# Exploring side-chain replacements in a minibinder for L-threonine 3-dehydrogenase

The binder covers a surface of bacterial L-threonine 3-dehydrogenase made largely of loops and helices, where aromatic, glycine-rich and charged patches all occur.

Target sequence: MSIKQTKMRAVLKEKAAPGVSFKQVPIPKPQKDEVLVKVVHSSICGTDISIYDWTPWAAGHIKPPQIIGHEMVGKVVEINTKSKTNIKIGDLVSSETHIFCLNCYQCEIKNYHICENMKLFGIGRNGAFAEYATIPLRTTWKNDPKIPVEAMSVQEPLGNAVNVVTKANVKGKKVLIMGLGPTGLCAGMVAKAYGAKEVVGVNRREFRRKLAMKIGFDRVTDKLDKKEYGTFDVVLEMSGNRLGIQIGLDAARIAGKIIAFGIPKENINIDWGKYMINKELSIESVFGRMIWETWKDTTKLLVSGKVDLRKIITHRFKLSEFEKAMKVMKSGECGKVVLTP

Starting minibinder, 94 residues long: SPVYDENGKPTEAALREFAAEFRKVVPDLSPETARAAAETILTAQSGGPMSGGGDNTDEESVRLQQADALQRKFGLSEEAAKRVVDAFWDLYIR

The two are predicted to dock like this:
């Protein structure tokens, strides 16, 4: 921590209602096995929109008052641990959002990303939309200094995309990506980097289709032509949209593969006999990032330059301009939006 | 007053308030259907924060999904569903 500073500026969900406050609060003290970081950059995720708008999901997960934000890069300024660690003062670190318990079946078998007693950075505890944040040491990721610092703050959608694309096995394949938000855009970059034959994106927003072409998609469209149904080896369902899921089921070839990533806001009816049996589709699910396998693979892509993650950053604001940043996010006319304290 | 209780479930007060607003903008809506519509919108669940939910969290996308659900579940016309969704957000962000 800064030796003399005791208060910091932060974005808080202060009440169980739409909106946030930007105000001074005490700098947090790192508890046992935690680090204190000075936030260098943070970024806004679609989940932060849900929290801002106070959706049903947010009401079930956030206990105001609370600092929000879960994507960041920070410089370590204090370490509170007696354990050996490779984390040092001055390191540039990010945090895995999924704070695993180490005391459940999934943790015992090393599936930390689906811990049964998961806590979430910036959701179940104070987060990164502030000058300083505390994070658990066990979820602290030391970034390779060869990675551009700004890219460190937006690597979560890339990590999700690496997990998705790895399970899809895209080399030499024709790939359809339903949904072109940050994770869908990242999935296109990863699919190309991993040797996909063709990457086709679908999104109704022209801004996002143009961004996808700029970052290396082979083709984008607002509506998939029915002539292309049954022609894709792999479908990455990133949108969680009911119609997008249905199109993905139709677009996959007989014996094709679908990776289910996007979470729908309603139950989805699937003609089980048609798709699971008669079409013999393979459907695999992905939740988040594998801790730490996917983080390692993400680092390889970023260090090698096979993925330039800065290409998905479309807007940059000061933390004090959070309301303007949120307006951009809610418009959908953006990729990733980065905040600087 | 809170829209959700400590367990994240819509309160009865919220269900009544939203249902009343829906019936103002779609007068043919029965009290039962209006309440079921309010419950549908308020109880909708999204997955964890790290999913692809970001693709469909912009304002227009959320509204379209809500209107689609209302049409499918309750047989509302496209115009009526849009009016209900507009009434929801006008009250919710107030």
């Amino acid at each position: 921590m800064s030796i003399k500073q005791t208060k910091m500026r932060a974005v808080l969900k202060e009440k169980a209602a739409p909106g946030v406050s930007f105000k001074q609060v005490p700098i947090p003290k790192p508890q046992k096995d935690e680090v204190l970081v000075k936030v260098v950059h943070s970024s806004i995720c679609g989940t932060d929109i849900s929290i801002y708008d106070w959706t049903p999901w947010a009401a079930g997960h956030i206990k105001p008052p609370q600092i929000i934000g879960h994507e960041m890069v920070g410089k370590v300024v204090e370490i509170n641990t007696k354990s050996k660690t490779n984390i040092k003062i001055g390191d540039l670190v990010s945090s895995e959002t999924h704070i695993f318990c180490l005391n459940c079946y999934q943790c015992e078998i090393k599936n930390y990303h689906i811990c049964e007693n998961m806590k979430l950075f910036g959701i179940g505890r104070n987060g990164a939309f502030a000058e300083y944040a505390t994070i658990p040491l066990r979820t602290t990721w030391k970034n390779d200094p060869k990675i551009p610092v700004e890219a460190m703050s937006v690597q979560e959608p890339l990590g999700n995309a690496v997990n998705v694309v790895t399970k899809a096995n895209v080399k030499g394949k024709k790939v359809l990506i339903m949904g072109l938000g940050p994770t869908g855009l990242c999935a296109g970059m990863v699919a190309k980097a991993y040797g996909a034959k063709e990457v086709v994106g679908v999104n109704r927003r022209e801004f996002r289709r143009k961004l996808a072409m700029k970052i290396g998609f082979d083709r984008v469209t607002d509506k998939l032509d029915k002539k292309e149904y049954g022609t894709f080896d792999v479908v990455l369902e990133m949108s969680g949209n009911r119609l997008g899921i249905q199109i993905g089921l139709d677009a996959a070839r007989i014996a094709g593969k679908i990776i289910a990533f996007g979470i729908p806001k309603e139950n989805i009816n699937i003609d089980w006999g048609k798709y699971m049996i008669n079409k013999e589709l393979s459907i695999e699910s992905v939740f988040g990032r594998m801790i730490w396998e996917t983080w390692k693979d993400t680092t390889k892509l970023l260090v090698s330059g096979k993925v330039d993650l800065r290409k998905i950053i479309t807007h940059r604001f000061k933390l004090s301009e959070f309301e303007k940043a949120m307006k951009v996010m809610k418009s959908g006319e953006c990729g990733k939006v980065v905040l600087t304290p | 007053s809170p829209v959700y209780d400590e367990n994240g479930k819509p309160t009865e007060a919220a269900l009544r308030e939203f249902a009343a607003e829906f019936r103002k903008v779609v007068p043919d809506l029965s009290p039962e259907t209006a309440r079921a519509a309010a419950e549908t919108i308020l109880t909708a669940q999204s997955g964890g924060p790290m999913s692809g939910g970001g693709d469909n969290t912009d304002e227009e996308s959320v509204r379209l999904q809500q209107a689609d659900a209302l049409q499918r579940k309750f047989g509302l016309s496209e115009e009526a569903a849009k009016r209900v969704v507009d009434a929801f957000w006008d009250l919710y962000i107030r």

All structures and outcomes here are computed predictions, unconfirmed by experiment. Each candidate makes replacements in the parent sequence, meaning the best binder so far, and is compared with it.

## 1. Y92T

Binder Y92, in helix 4, rests against target P18, D53 and W54 and hydrogen-bonds to the backbone of W54 and T55. Once Y92T is made, the predicted interaction is undermined, and the parent stays. The candidate cannot be placed reliably on the target. Threonine is probably too short to replace the aromatic ring.

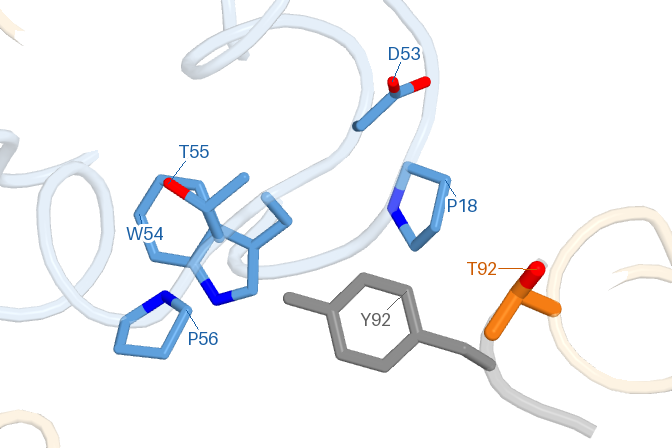
Y92T near target P18, D53, W54 and T55, with the old side chain gray, the new one orange and target residues blue. These views use one predicted model apiece and draw its polar contacts as dashes; the text follows the consensus of the predictions, so the two can differ.

## 2. S46A and D55G

Both positions lie in the binder's loop. S46 grazes target W57 and K265, while D55 nestles against target G179–G181 and S239, hydrogen-bonding to G181 and R208. The pair makes predicted binding weaker and is dropped. No dependable structure emerges. Losing the well-seated aspartate is a plausible cause, though neither replacement is tested alone.

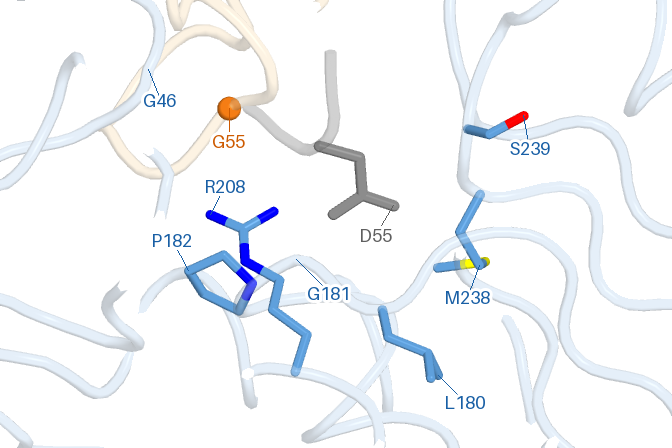
D55G overlaid on the parent's pose, near target L180, G181, R208 and S239.

## 3. N56D

Binder loop residue N56 lightly brushes target S239, N241 and K265. For N56D, modelled binding improves relative to the parent, so it is carried forward. The aspartate adds only a faint contact with target N203. Its charge may suit the nearby lysine, but the contacts offer no clear explanation.

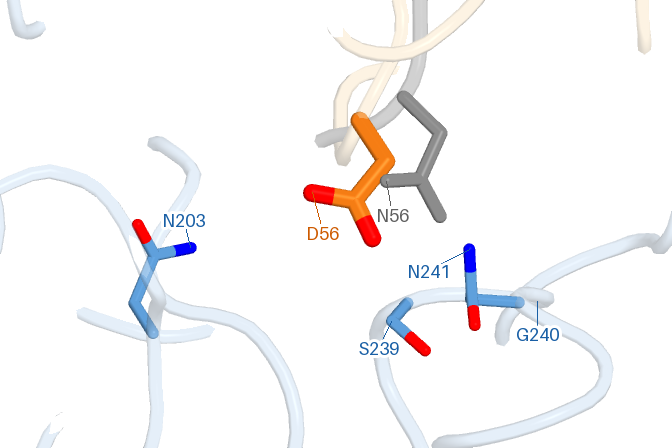
N56D beside target N203, S239 and N241.

## 4. P49F and Q65E

In this parent, loop residue P49 lies against target F287, and Q65 in helix 3 skims target N241 and K265. The predicted outlook for binding is positive, and both replacements join the parent sequence.

F49 settles among target T47, W57, H70, T97, H98, L120 and I123, while binder M50 gives up H70 and T97. E65 hydrogen-bonds to target N241 and forms a salt bridge with K265. Fuller packing, charge pairing or both could account for the gain.

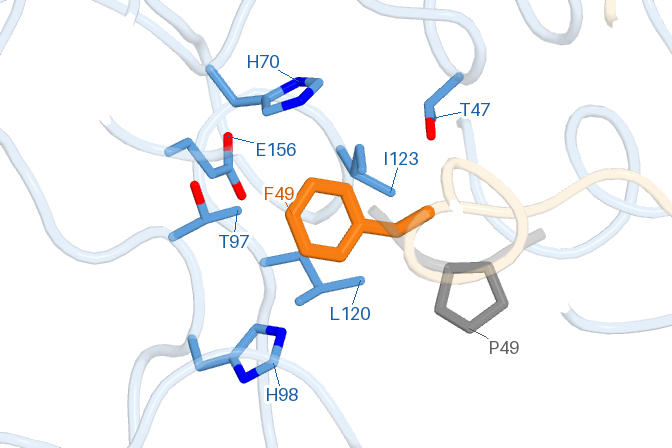
P49F among target T47, H70, T97, H98, L120 and I123.

## 5. M50F and Y92F

Binder loop residue M50 contacts target F261, F287 and G288, while Y92 meets target P18 and hydrogen-bonds to the backbone of D53 and W54. Were the binder to take on both phenylalanines, expected binding would hardly change, so neither is kept.

The binder shifts, placing F50 against target I263 and F287, and F92 against target W54, T55, P56 and A59. The new packing may offset the loss of tyrosine's hydrogen bonds.

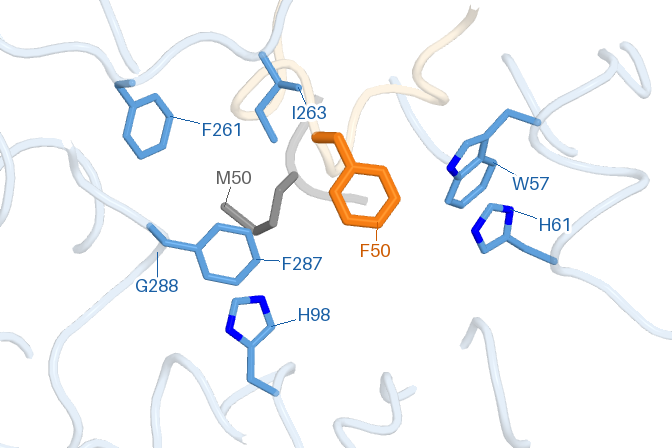
M50F near target F261, I263, F287 and G288.

## 6. G48T

The backbone of binder loop residue G48 hydrogen-bonds to target T47. With G48T in place, the target is predicted to be engaged about as well as by the parent, which is retained. Threonine only grazes target S50 and W57, suggesting room for a side chain but little for it to grip.

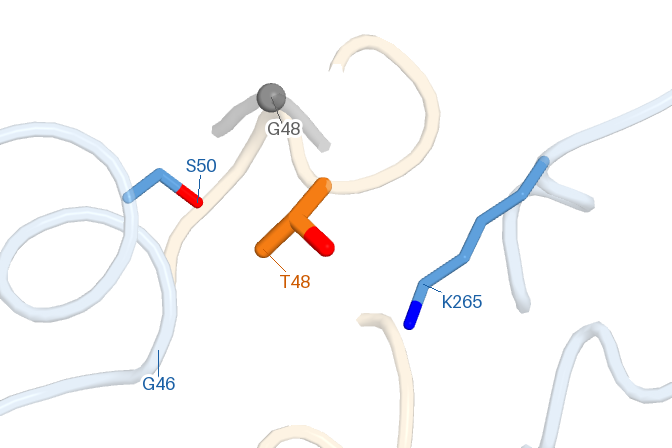
G48T near target G46, S50 and K265, with the parent overlaid on the candidate's pose.

## 7. E60M

Binder E60, in helix 3, forms a salt bridge with target R205. Once E60M is made, the modelled interaction weakens, and glutamate stays. Methionine makes only slight contact with R205, and its lack of charge probably explains the loss.

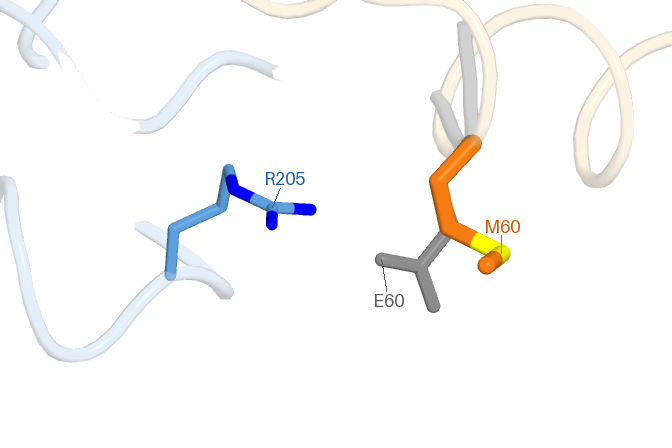
E60M beside target R205.

## 8. V62W

Binder V62, also in helix 3, has marginal contact with target K265. V62W makes predicted binding far weaker and is discarded. The binder's placement becomes uncertain. Tryptophan may be too bulky here, since a light contact does not guarantee spare room.

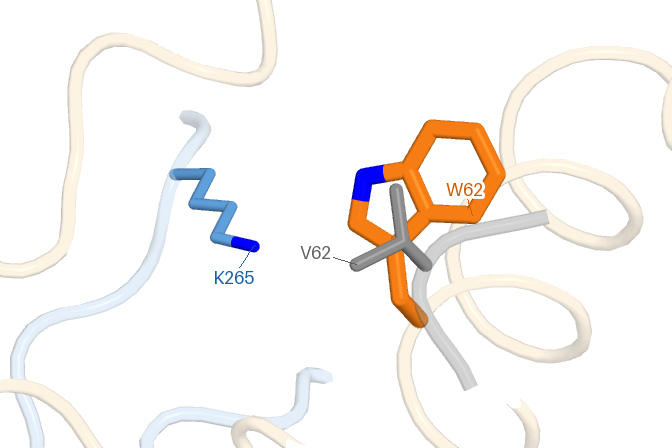
V62W beside target K265.

## 9. G54S

Binder loop residue G54 just reaches target M238 and S239. For G54S, computed binding remains about level with the parent, so glycine is kept. Serine brushes target R208 and M238, apparently fitting without adding a substantial interaction of its own.

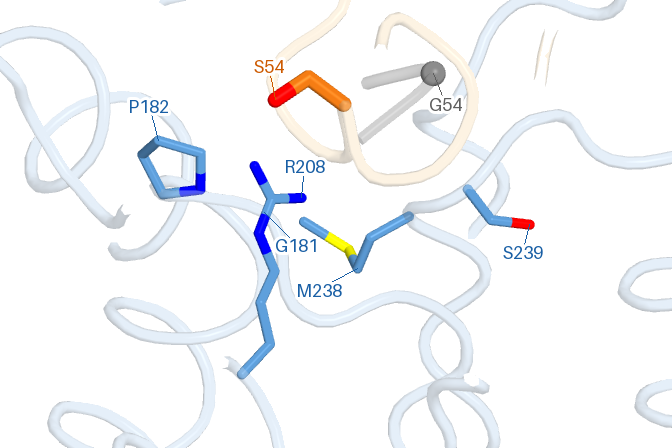
G54S near target R208, M238 and S239.

## 10. G54P and L64S

G54 again skims target M238 and S239, while binder L64 in helix 3 leans on target R204. The predicted outlook is negative, and the parent stands. P54 grazes S239, and S64 makes no lasting target contact. Leucine's packing against the arginine may be missed, or proline may strain the loop.

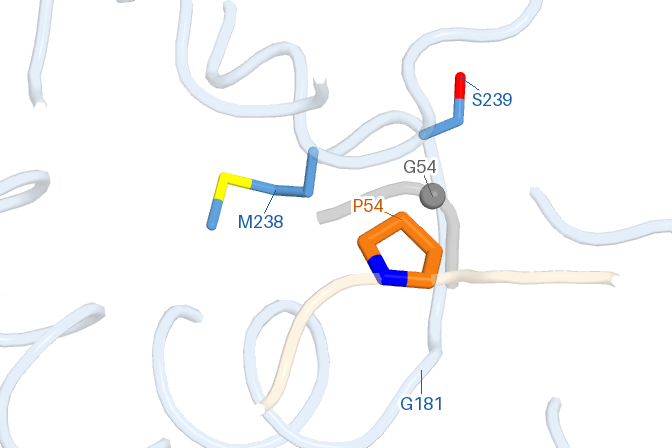
G54P near target G181, M238 and S239.

## 11. G47S and E65K

Binder loop residue G47 lightly meets target S50, T55 and W57, and E65 pairs with target N241 and K265. Were the binder to adopt both replacements, the predicted result would be a large loss of binding, so they are rejected.

No trustworthy arrangement is found. Reversing the charge beside target K265 probably turns attraction into repulsion, although serine could also crowd the loop.

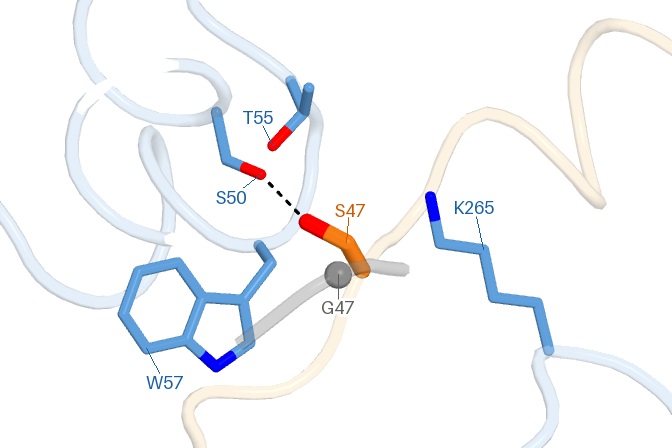
G47S near target S50, T55, W57 and K265.

## 12. A44F

Binder loop residue A44 scarcely reaches target K265. With A44F in place, modelled engagement is better than the parent's, and this candidate becomes the parent sequence.

The ring lies against K265, plausibly using the lysine's hydrocarbon stem as a packing surface. Binder Q45 also moves onto K265, leaving target T55 and P56, and binder D56 gains a backbone hydrogen bond to the same lysine.

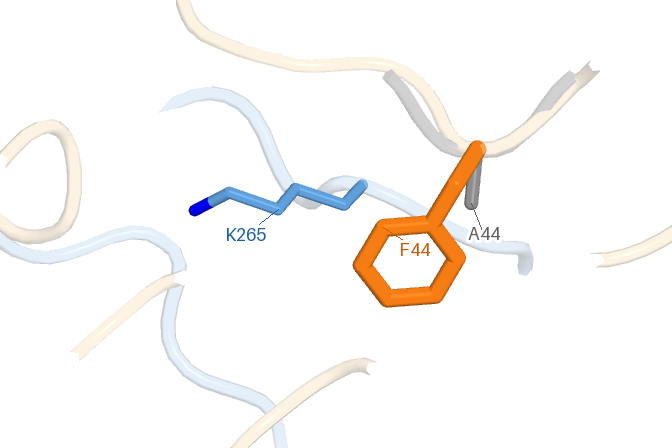
A44F beside target K265.

## 13. D58L and R72K

Binder loop residue D58 forms salt bridges with target R204 and R205 and touches G332. Binder R72, in helix 3, pairs with target E266 while lying against the like-charged R242. Once both replacements are made, the predicted interaction is severely undermined, and neither is kept.

The complex is too uncertain to read. Removing a negative charge beside the arginines is a likely cause, but the shorter lysine may contribute.

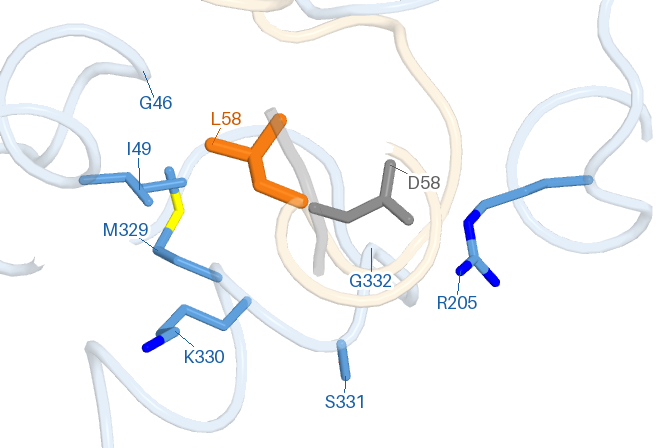
D58L overlaid on the parent's pose, near target R205, S331 and G332.

## 14. S61D

Binder S61, in helix 3, hydrogen-bonds to target R204. S61D makes predicted binding stronger and is carried forward. The hydrogen bond becomes a salt bridge, which likely suits this basic patch better. Elsewhere, binder S51 and G54 gain backbone hydrogen bonds with target G288 and M238, respectively.

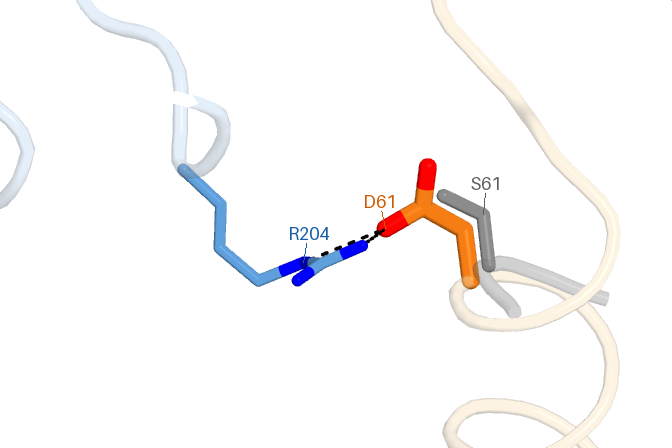
S61D beside target R204.

## 15. F18L and L64A

Binder F18, in helix 1, has no persistent target contact, while L64 rests on target R204. For this pair, computed binding deteriorates relative to the parent, which remains in place.

Neither new residue holds a contact with the target. Both candidates that shorten L64 fare worse, hinting that its packing matters, but neither isolates it. F18L could also disturb the binder's own fold.

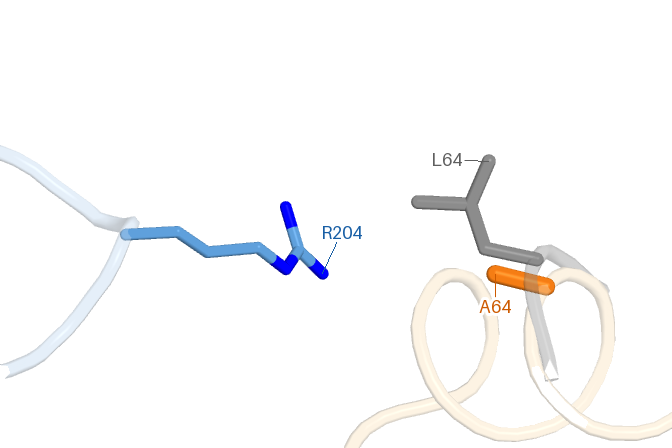
L64A beside target R204.

## 16. M50P and E59D

Binder M50 now contacts target T47, H70, T97 and I123, with backbone hydrogen bonds to T47 and N160. Binder E59, in helix 3, only brushes target K330. The predicted outlook is positive, and both replacements enter the parent sequence.

P50 stays against T47, H70 and I123. D59 gains a salt bridge and a backbone hydrogen bond with K330, despite approaching the negative target D53. Proline may steady the loop and the shorter acid may fit the lysine better, but their effects cannot be separated.

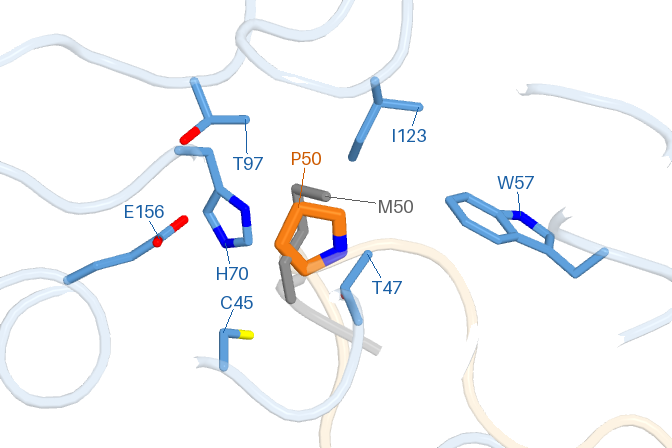
M50P among target T47, H70, T97 and I123.

## 17. D58P

Binder D58 bridges target R204 and R205 and lies against S331 and G332. Were the binder to take on D58P, the expected result would be a large loss of binding, so aspartate stays.

Proline offers only a backbone hydrogen bond to R205, and binder G48, G53 and G54 lose their backbone bonds to the target. Together with candidate 13, this suggests that the negative charge matters, though proline may also distort the loop.

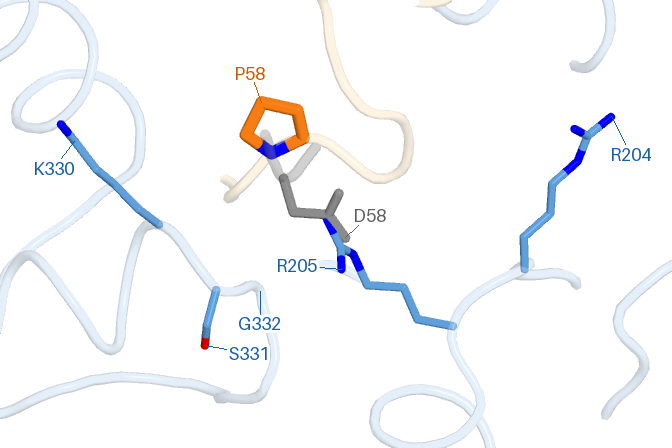
D58P near target R204, R205, S331 and G332.

## The resulting design

Candidate 16 is the overall best, with a confidently modelled interface and far better predicted binding than the start. It carries A44F, P49F, M50P, N56D, E59D, S61D and Q65E.

Final sequence: SPVYDENGKPTEAALREFAAEFRKVVPDLSPETARAAAETILTFQSGGFPSGGGDDTDDEDVRLEQADALQRKFGLSEEAAKRVVDAFWDLYIR

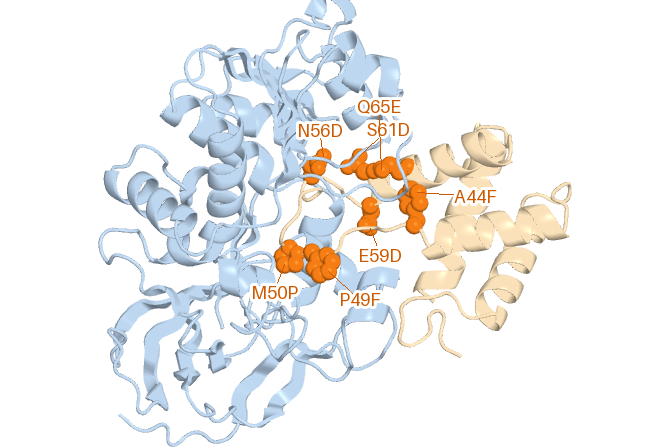
The final complex, with the target pale blue, the binder pale orange and side chains that differ from the start as orange spheres.

## What this target wants from a binder

The predictions favor acidic side chains facing the target's basic ones. Binder D58, E60 and D61 meet the target's R204–R205 patch, while binder D59, E65 and D68 pair with target K330, K265 and R242, respectively. Aspartate is also preferred at binder position 56, and binder D55 sits against target G181–T183.

They also favor well-placed packing: binder F44 on target K265, binder F49 and P50 in the pocket around target W57, H70, L120 and I123, binder L64 on target R204, and an aromatic ring at binder position 92 near target W54. The binder's loop glycines supply backbone hydrogen bonds, and threonine at 48 or serine at 54 brings no predicted gain.

The clearest things to avoid in the binder are removing the charge at 58 or 60, putting tryptophan at 62 and losing the ring at 92. Reversing the charge at 65, shortening L64 and removing the side chain at 55 also look unfavorable, although that evidence comes only from paired replacements.